A binder to this site on the DUF2249 domain-containing protein from Halorubrum has to deal with two kinds of surface at once. A proline-containing loop and several hydrophobic helix side chains lie among charged residues, which are costly to bury without a partner.

Target sequence: MELETTALERTDAPADRPVETLDVRELGPPEPLRQTLELLADLPDETVLVQRNDRAPQFLYPKLDDRGYAHETVETDDAVVTAIWDEEDDAGGADGTAEVGDR

Starting nanobody: EVQLLESGGGEVQPGGSLRLSCAASGFTFSPYWTSWYRQAPGKQREWVSTINTDGSTYYAESVKGRFTISRDNAKNTLYLQMSSLRAEDTAVYYCARFDMPHDGDRGGPPAHVWGQGTLVTVKP

Predicted structure:
Amino acid sequence: MELETTALERTDAPADRPVETLDVRELGPPEPLRQTLELLADLPDETVLVQRNDRAPQFLYPKLDDRGYAHETVETDDAVVTAIWDEEDDAGGADGTAEVGDR
Amino acid sequence: EVQLLESGGGEVQPGGSLRLSCAASGFTFSPYWTSWYRQAPGKQREWVSTINTDGSTYYAESVKGRFTISRDNAKNTLYLQMSSLRAEDTAVYYCARFDMPHDGDRGGPPAHVWGQGTLVTVKP
């Protein structure tokens, strides 16, 4: 079992989306950051990325913010799991478009 | 021109040692995360070791205790001391500079500057 489905359910990540996983628990810097950002750039906007790490990826968070990604981290028995999704596709918190905030 | 040039590769018996060097030109190493990677024939390039800007070191599990990364900022040179070499360490070894994204860099993933590699062959 690479990833517990309940870990993702403990976040505000959008439901009903494709999920891609990335396990970086055995990698050292800069590989967790590099691989995560490379994968996000290649993934479709609607896909939720779930990163499995051995620690909270503190250096990743500002880079996600700068790129317009929402994120939330939860701890499980065997991993620190960060869910990452495109803020423009955040159907749980937004109406899915940018025109509401005005022009 | 920014360049990284690896050296020190060669043939070695199992249990042997080699020291790889990577000389940088056109830039200074000190503000960058710098790393060694390796690529065995028919496989993807894999991370081996990193030295951070503050001197902290990190190693892939497969090389811990056998390899030591270091950097001499005055000589602008990155090193990998390899010992207790095994057949599975046979690969082309690459030096890399990691270009960390700056605040406001929305355009893409981070990138590496790569050297051309140096071959290490551990005889069976």
């Amino acid at each position: 079992m690479e990833l517990e489905t309940t870990a993702l359910e403990r976040t505000d990540a959008p439901a009903d989306r494709p999920v891609e996983t990335l396990d970086v628990r055995e990698l050292g810097p800069p590989e967790p950051l590099r691989q995560t950002l490379e994968l996000l750039a290649d993934l479709p906007d609607e896909t939720v990325l779930v990163q499995r790490n051995d620690r909270a990826p503190q250096f990743l968070y500002p880079k996600l913010d700068d790129r317009g990604y929402a994120h939330e981290t939860v701890e499980t028995d065997d991993a620190v799991v960060t869910a990452i999704w495109d803020e423009e596709d955040d159907a749980g918190g937004a109406d899915g478009t940018a025109e509401v905030g005005d022009r | 021109e920014v360049q990284l040039l690896e050296s020190g590769g060669g043939e070695v018996q199992p249990g042997g040692s080699l020291r790889l060097s990577c000389a940088a030109s056109g830039f200074t190493f000190s503000p960058y995360w710098t790393s060694w990677y390796r690529q065995a024939p028919g496989k993807q390039r894999e991370w081996v070791s990193t030295i951070n800007t503050d001197g902290s070191t990190y190693y892939a599990e497969s090389v811990k205790g056998r390899f030591t990364i270091s950097r001499d900022n005055a000589k602008n040179t990155l090193y990998l001391q390899m010992s207790s070499l095994r057949a599975e360490d046979t690969a082309v070894y690459y030096c890399a500079r990691f270009d960390m994204p700056h605040d406001g860099d929305r355009g893409g993933p981070p990138a590496h500057v790569w050297g051309q590699g140096t071959l290490v062959t551990v005889k069976p």

Every effect reported here rests on how a structure prediction model scored the interface, so both structures and outcomes are computed, not measured. Numbering runs sequentially along each chain rather than by an antibody scheme, and all swaps are in the binder.

In the starting model, binder W33, Y37, W47, T50 and Y58 gathered around the target stretch from L27 to E31, while CDR3 lay across the neighboring helices. Each mutant was made from the running best and compared with it.

## Mutant 1: Y58T

Y58T, in CDR2, scored below the starting design. The tyrosine had rested against target P29, and with threonine the complex could not be placed reliably. Aromatic rings stack well on proline, and a short, branched side chain probably could not fill that role.

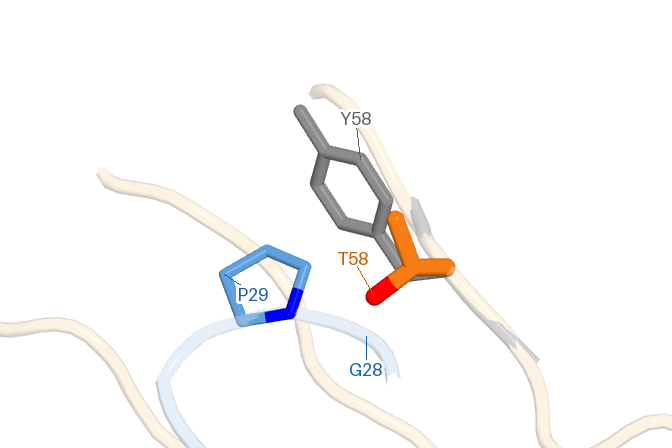
Y58T laid onto the earlier pose, with the old side chain gray, the new one orange and target G28 and P29 blue. Each close-up shows one of several predicted models, with close polar atoms joined by dashes; the description keeps to bonds found in a majority of the models.

## Mutant 2: T50W

The calculation disfavored T50W, also in CDR2. Threonine had both touched target P29 and hydrogen-bonded to its backbone. The mutant gave no trustworthy pose, but tryptophan lacks that hydroxyl and was plausibly too bulky so close to the loop.

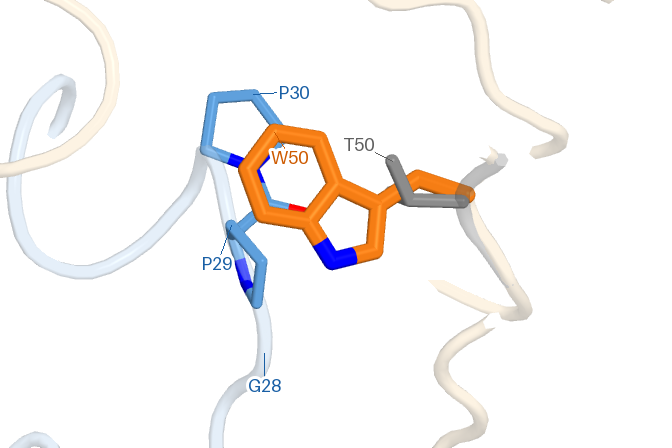
T50W superimposed on the earlier pose, beside target G28, P29 and P30.

## Mutant 3: G104Y

The predicted effect of G104Y, in CDR3, was negative. The glycine backbone had hydrogen-bonded to target D66. The mutant's placement was uncertain, so crowding by the new ring is only a possible explanation.

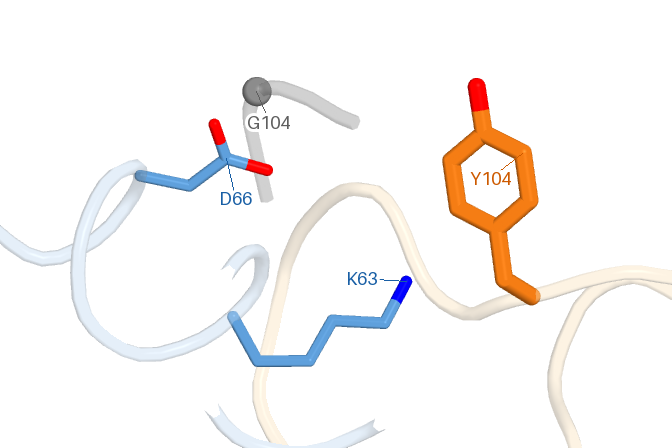
G104Y laid onto the earlier pose, with target K63 and D66.

## Mutant 4: G104A

G104A scored about level with the start and was not kept. Alanine lost the bond to target D66 and formed no stable contact in its place. That bond therefore seemed dispensable, and tyrosine's size became the likelier problem in the previous mutant.

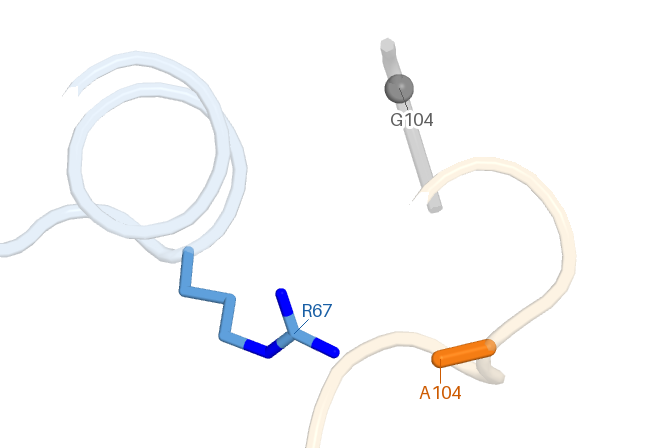
G104A near target R67, with the old binder laid onto the new pose.

## Mutant 5: H102N

H102N, in CDR3, was inferior by the score. Histidine had only grazed target K63, yet the mutant had no dependable pose. So slight a contact does not explain the result.

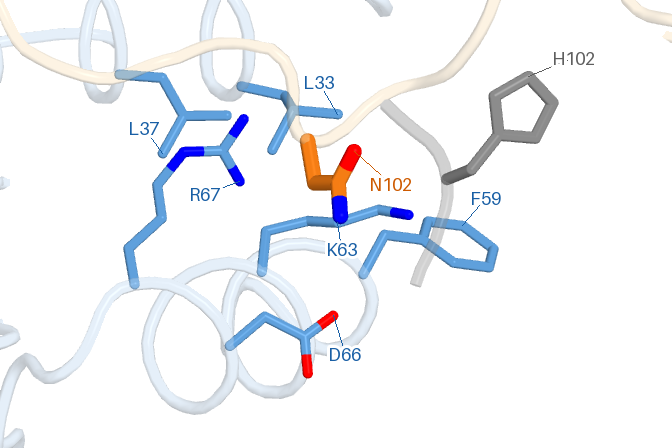
H102N on the earlier pose, among target L33, L37, F59, K63, D66 and R67.

## Mutant 6: P109K

The modelled interface improved with P109K, which became the running best. This CDR3 proline had leaned on target E38. Lysine kept that contact, extended along the helix to A41 and formed a salt bridge with D42, so both its length and its charge appeared to suit the acidic surface. Binder R106 also gained a hydrogen bond to the backbone of target G68, and binder P110 met target E38, so some benefit may have come from the loop resettling.

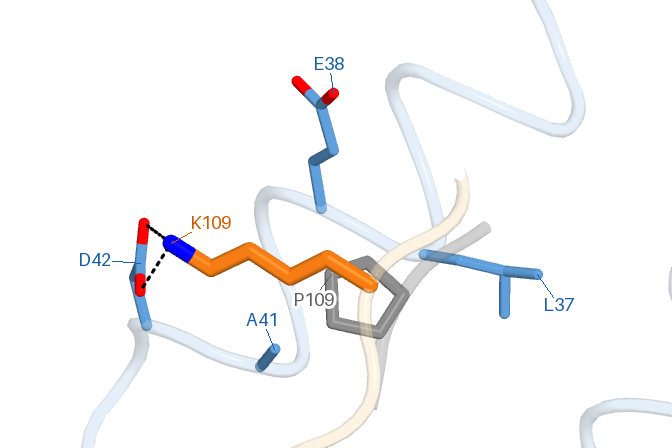
P109K with target L37, E38, A41 and D42.

## Mutant 7: G107K

G107K scored above the running best and was carried forward with P109K. Where glycine had just brushed target A41, lysine lay against it and paired with target D45. A further positive charge in CDR3 probably complemented the carboxylates around the end of this helix.

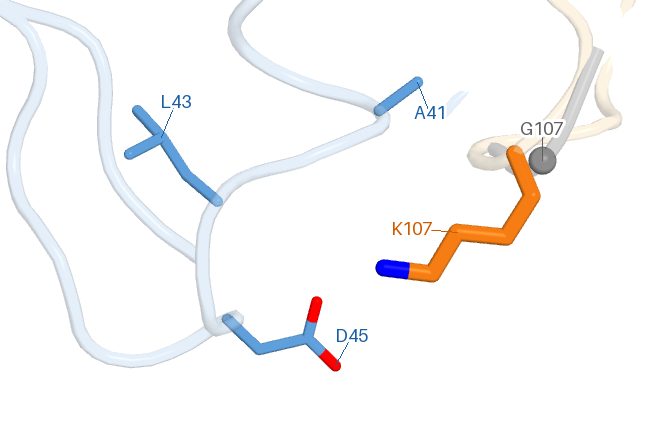
G107K with target A41, L43 and D45.

## Mutant 8: R106Y

R106Y was disfavored by the calculation. In the running best, this CDR3 arginine formed salt bridges with target D45 and D86, hydrogen-bonded to the backbone of R67 and G68, and lay against Y69. The tyrosine residue managed only a contact with target D66 and a backbone hydrogen bond to R67, presumably because a neutral ring cannot replace a charged, multiple hydrogen-bond donor. Binder W33 and M100 also lost their contacts with target L33 and L37, respectively.

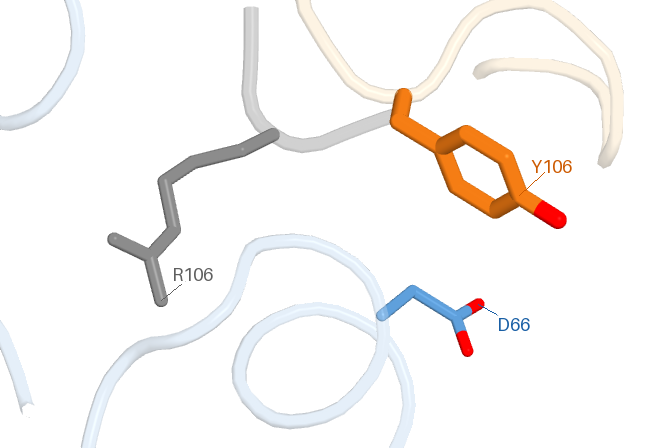
R106Y near target D66, with the old binder superimposed on the new pose.

## Mutant 9: Y58L

With Y58L, the modelled interface deteriorated sharply. Leucine still touched target P29, so a lost contact cannot account for the drop. Taken with Y58T, the result suggested that the proline is better served by a flat aromatic face than by a branched side chain.

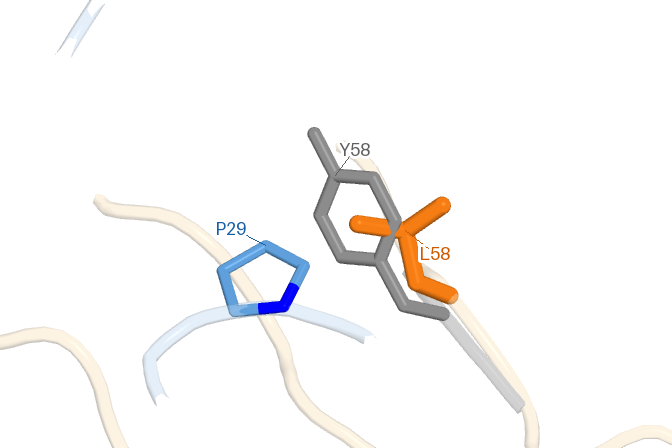
Y58L beside target P29.

## Mutant 10: F98L

F98L, in CDR3, scored far below the running best. Phenylalanine had spanned target P30, L33 and R34, whereas leucine no longer reached L33. Binder W33 also lost touch with target P30 and L33, although binder T50 picked up P30. The phenyl ring seemed both to fill this hydrophobic patch and to support the packing next to it.

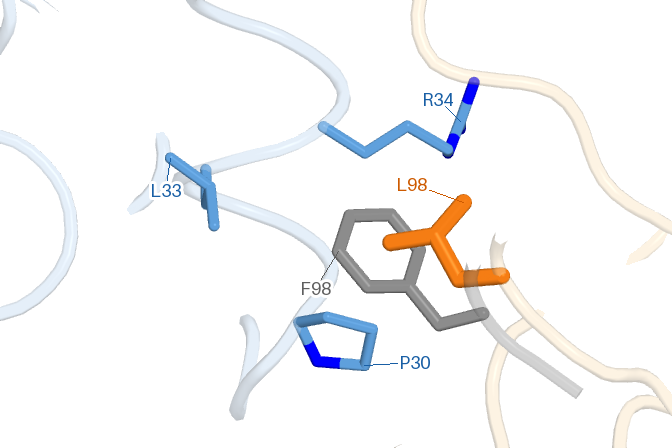
F98L with target P30, L33 and R34.

## Mutant 11: D105W

D105W, in CDR3, had a negative predicted effect. Aspartate and tryptophan each made only glancing contact with target R67, which leaves the difference unexplained.

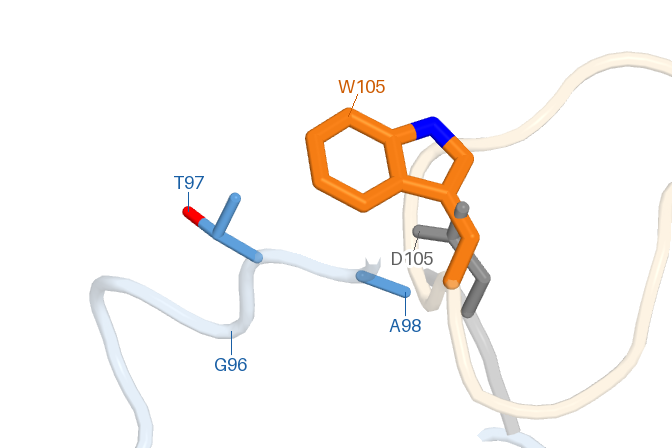
D105W with target G96, T97 and A98, the old binder laid onto the new pose.

## Mutant 12: N52I

N52I was superior by the score and joined the two lysines in the running best. The CDR2 asparagine had hardly reached target F59, while isoleucine settled against its ring. Offering a nonpolar partner to that helix side chain was the likely source of the gain.

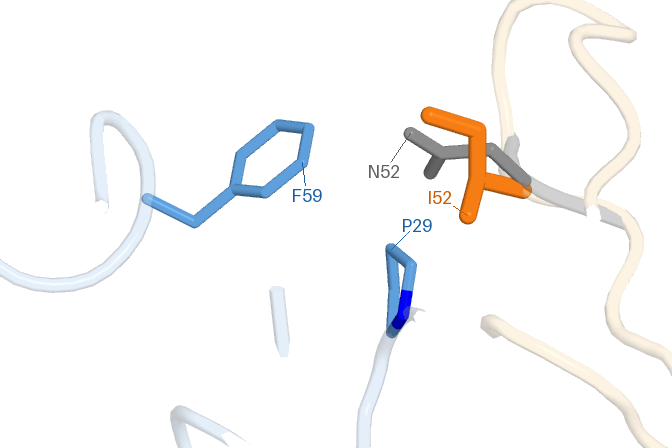
N52I with target P29 and F59, the old binder laid onto the new pose.

## Mutant 13: Y58R

Y58R scored below the running best. Arginine kept the contact with target P29 but brought its positive charge close to target R55. Binder I52 gained a contact with target P29, and binder D103 a salt bridge with target K63. Repulsion and the loss of the aromatic ring may have outweighed those additions.

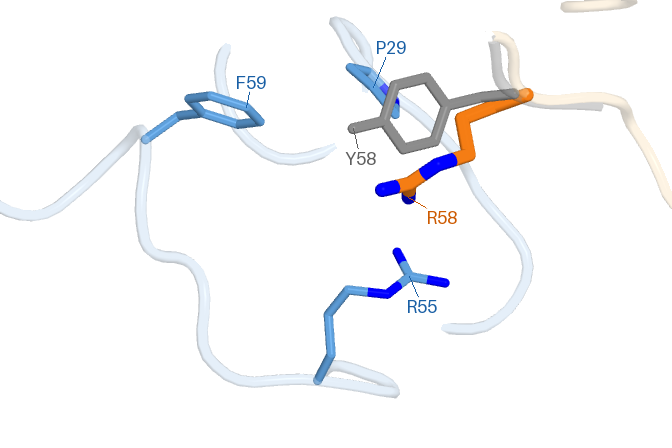
Y58R with target P29, R55 and F59.

## Mutant 14: H112L

The predicted effect of H112L was roughly neutral, and the swap was not retained. The CDR3 histidine had skimmed target P30, E31 and R34, while leucine sat more closely against R34. That closer contact apparently added little overall.

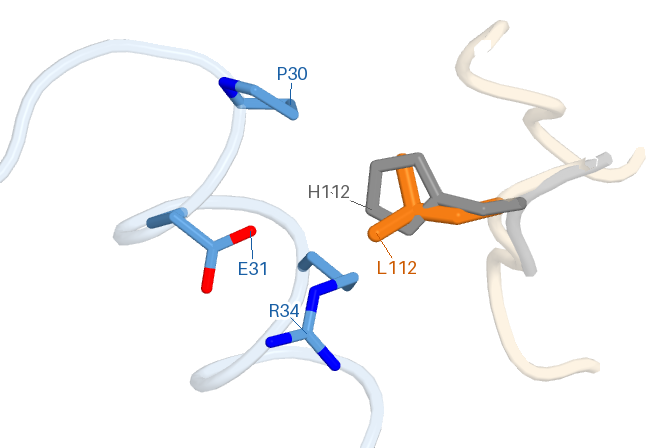
H112L with target P30, E31 and R34.

## Mutant 15: W33Y

The calculation disfavored W33Y, in CDR1. Tryptophan had reached from target P29 and P30 in the loop to L33 and F59 on the helices, but tyrosine covered only the prolines. Binder W47 also lost its hydrogen bond to the backbone of target P29. The smaller ring seemed unable to span the whole patch.

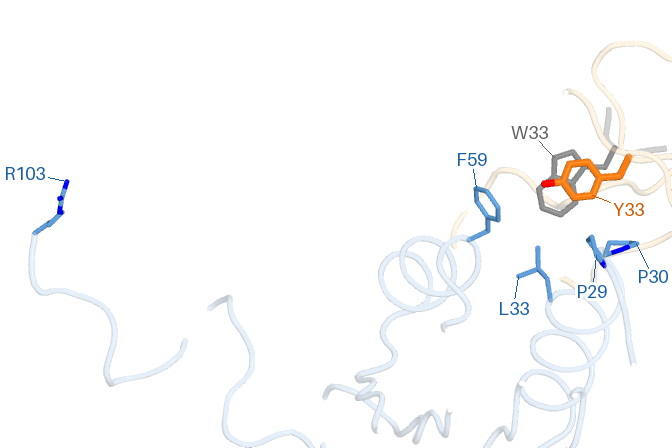
W33Y with target P29, P30, L33, F59 and R103.

## Mutant 16: Y32W

Y32W left the score essentially unchanged and was not carried forward. Neither ring made a persistent contact with the target, consistent with this CDR1 position lying outside the interface.

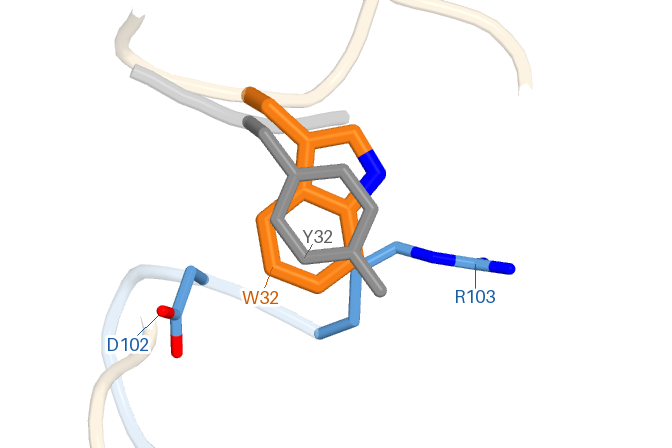
Y32W with target D102 and R103.

## Mutant 17: F98H

F98H was far inferior by the score. Histidine retained phenylalanine's contact with target P30 but lost L33 and R34. Since both leucine and this smaller, polar ring fell well short, the position appeared to need a side chain that is broad as well as nonpolar.

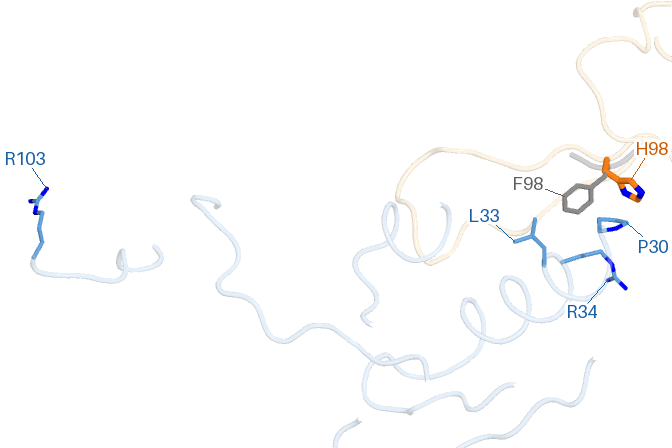
F98H with target P30, L33, R34 and R103.

## The overall best and what the predictions favor

The best design was N52I+G107K+P109K, which scored far above the start and had a confidently predicted interface.

Final sequence: EVQLLESGGGEVQPGGSLRLSCAASGFTFSPYWTSWYRQAPGKQREWVSTIITDGSTYYAESVKGRFTISRDNAKNTLYLQMSSLRAEDTAVYYCARFDMPHDGDRKGKPAHVWGQGTLVTVKP

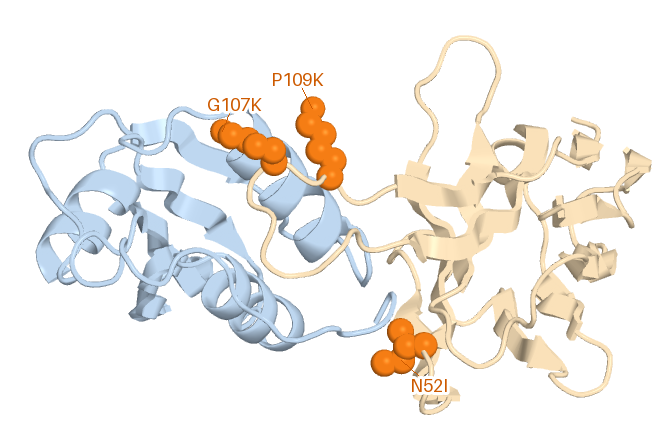
The whole final complex, with the target pale blue, the binder pale orange and the side chains of N52I+G107K+P109K as orange spheres.

The predictions favor a largely aromatic cover for target P29, P30, L33 and F59. On the binder, that means a broad indole at position 33, a phenyl ring at 98, tyrosine at 58 and a nonpolar side chain such as isoleucine at 52. Small, hydrogen-bonding T50 suits the space beside the target loop. Binder Y37, W47, M100, G108 and P110 also contribute contacts, though none was varied.

Along the acidic edge, the predictions favor long, positive side chains in CDR3: R106 for target D45 and D86, and K109 for target D42. Lysine at binder position 107 was favored too, although its salt bridge to target D45 was not among the final model's contacts.

The swaps to avoid, by these calculations, are those that shrink or remove the rings at binder 33, 58 and 98, put a large ring at 50 or 104, give up the arginine at 106, or place positive charge near target R55. Binder H102 and D105 also call for caution, since replacing either was disfavored despite its minimal contact with the target.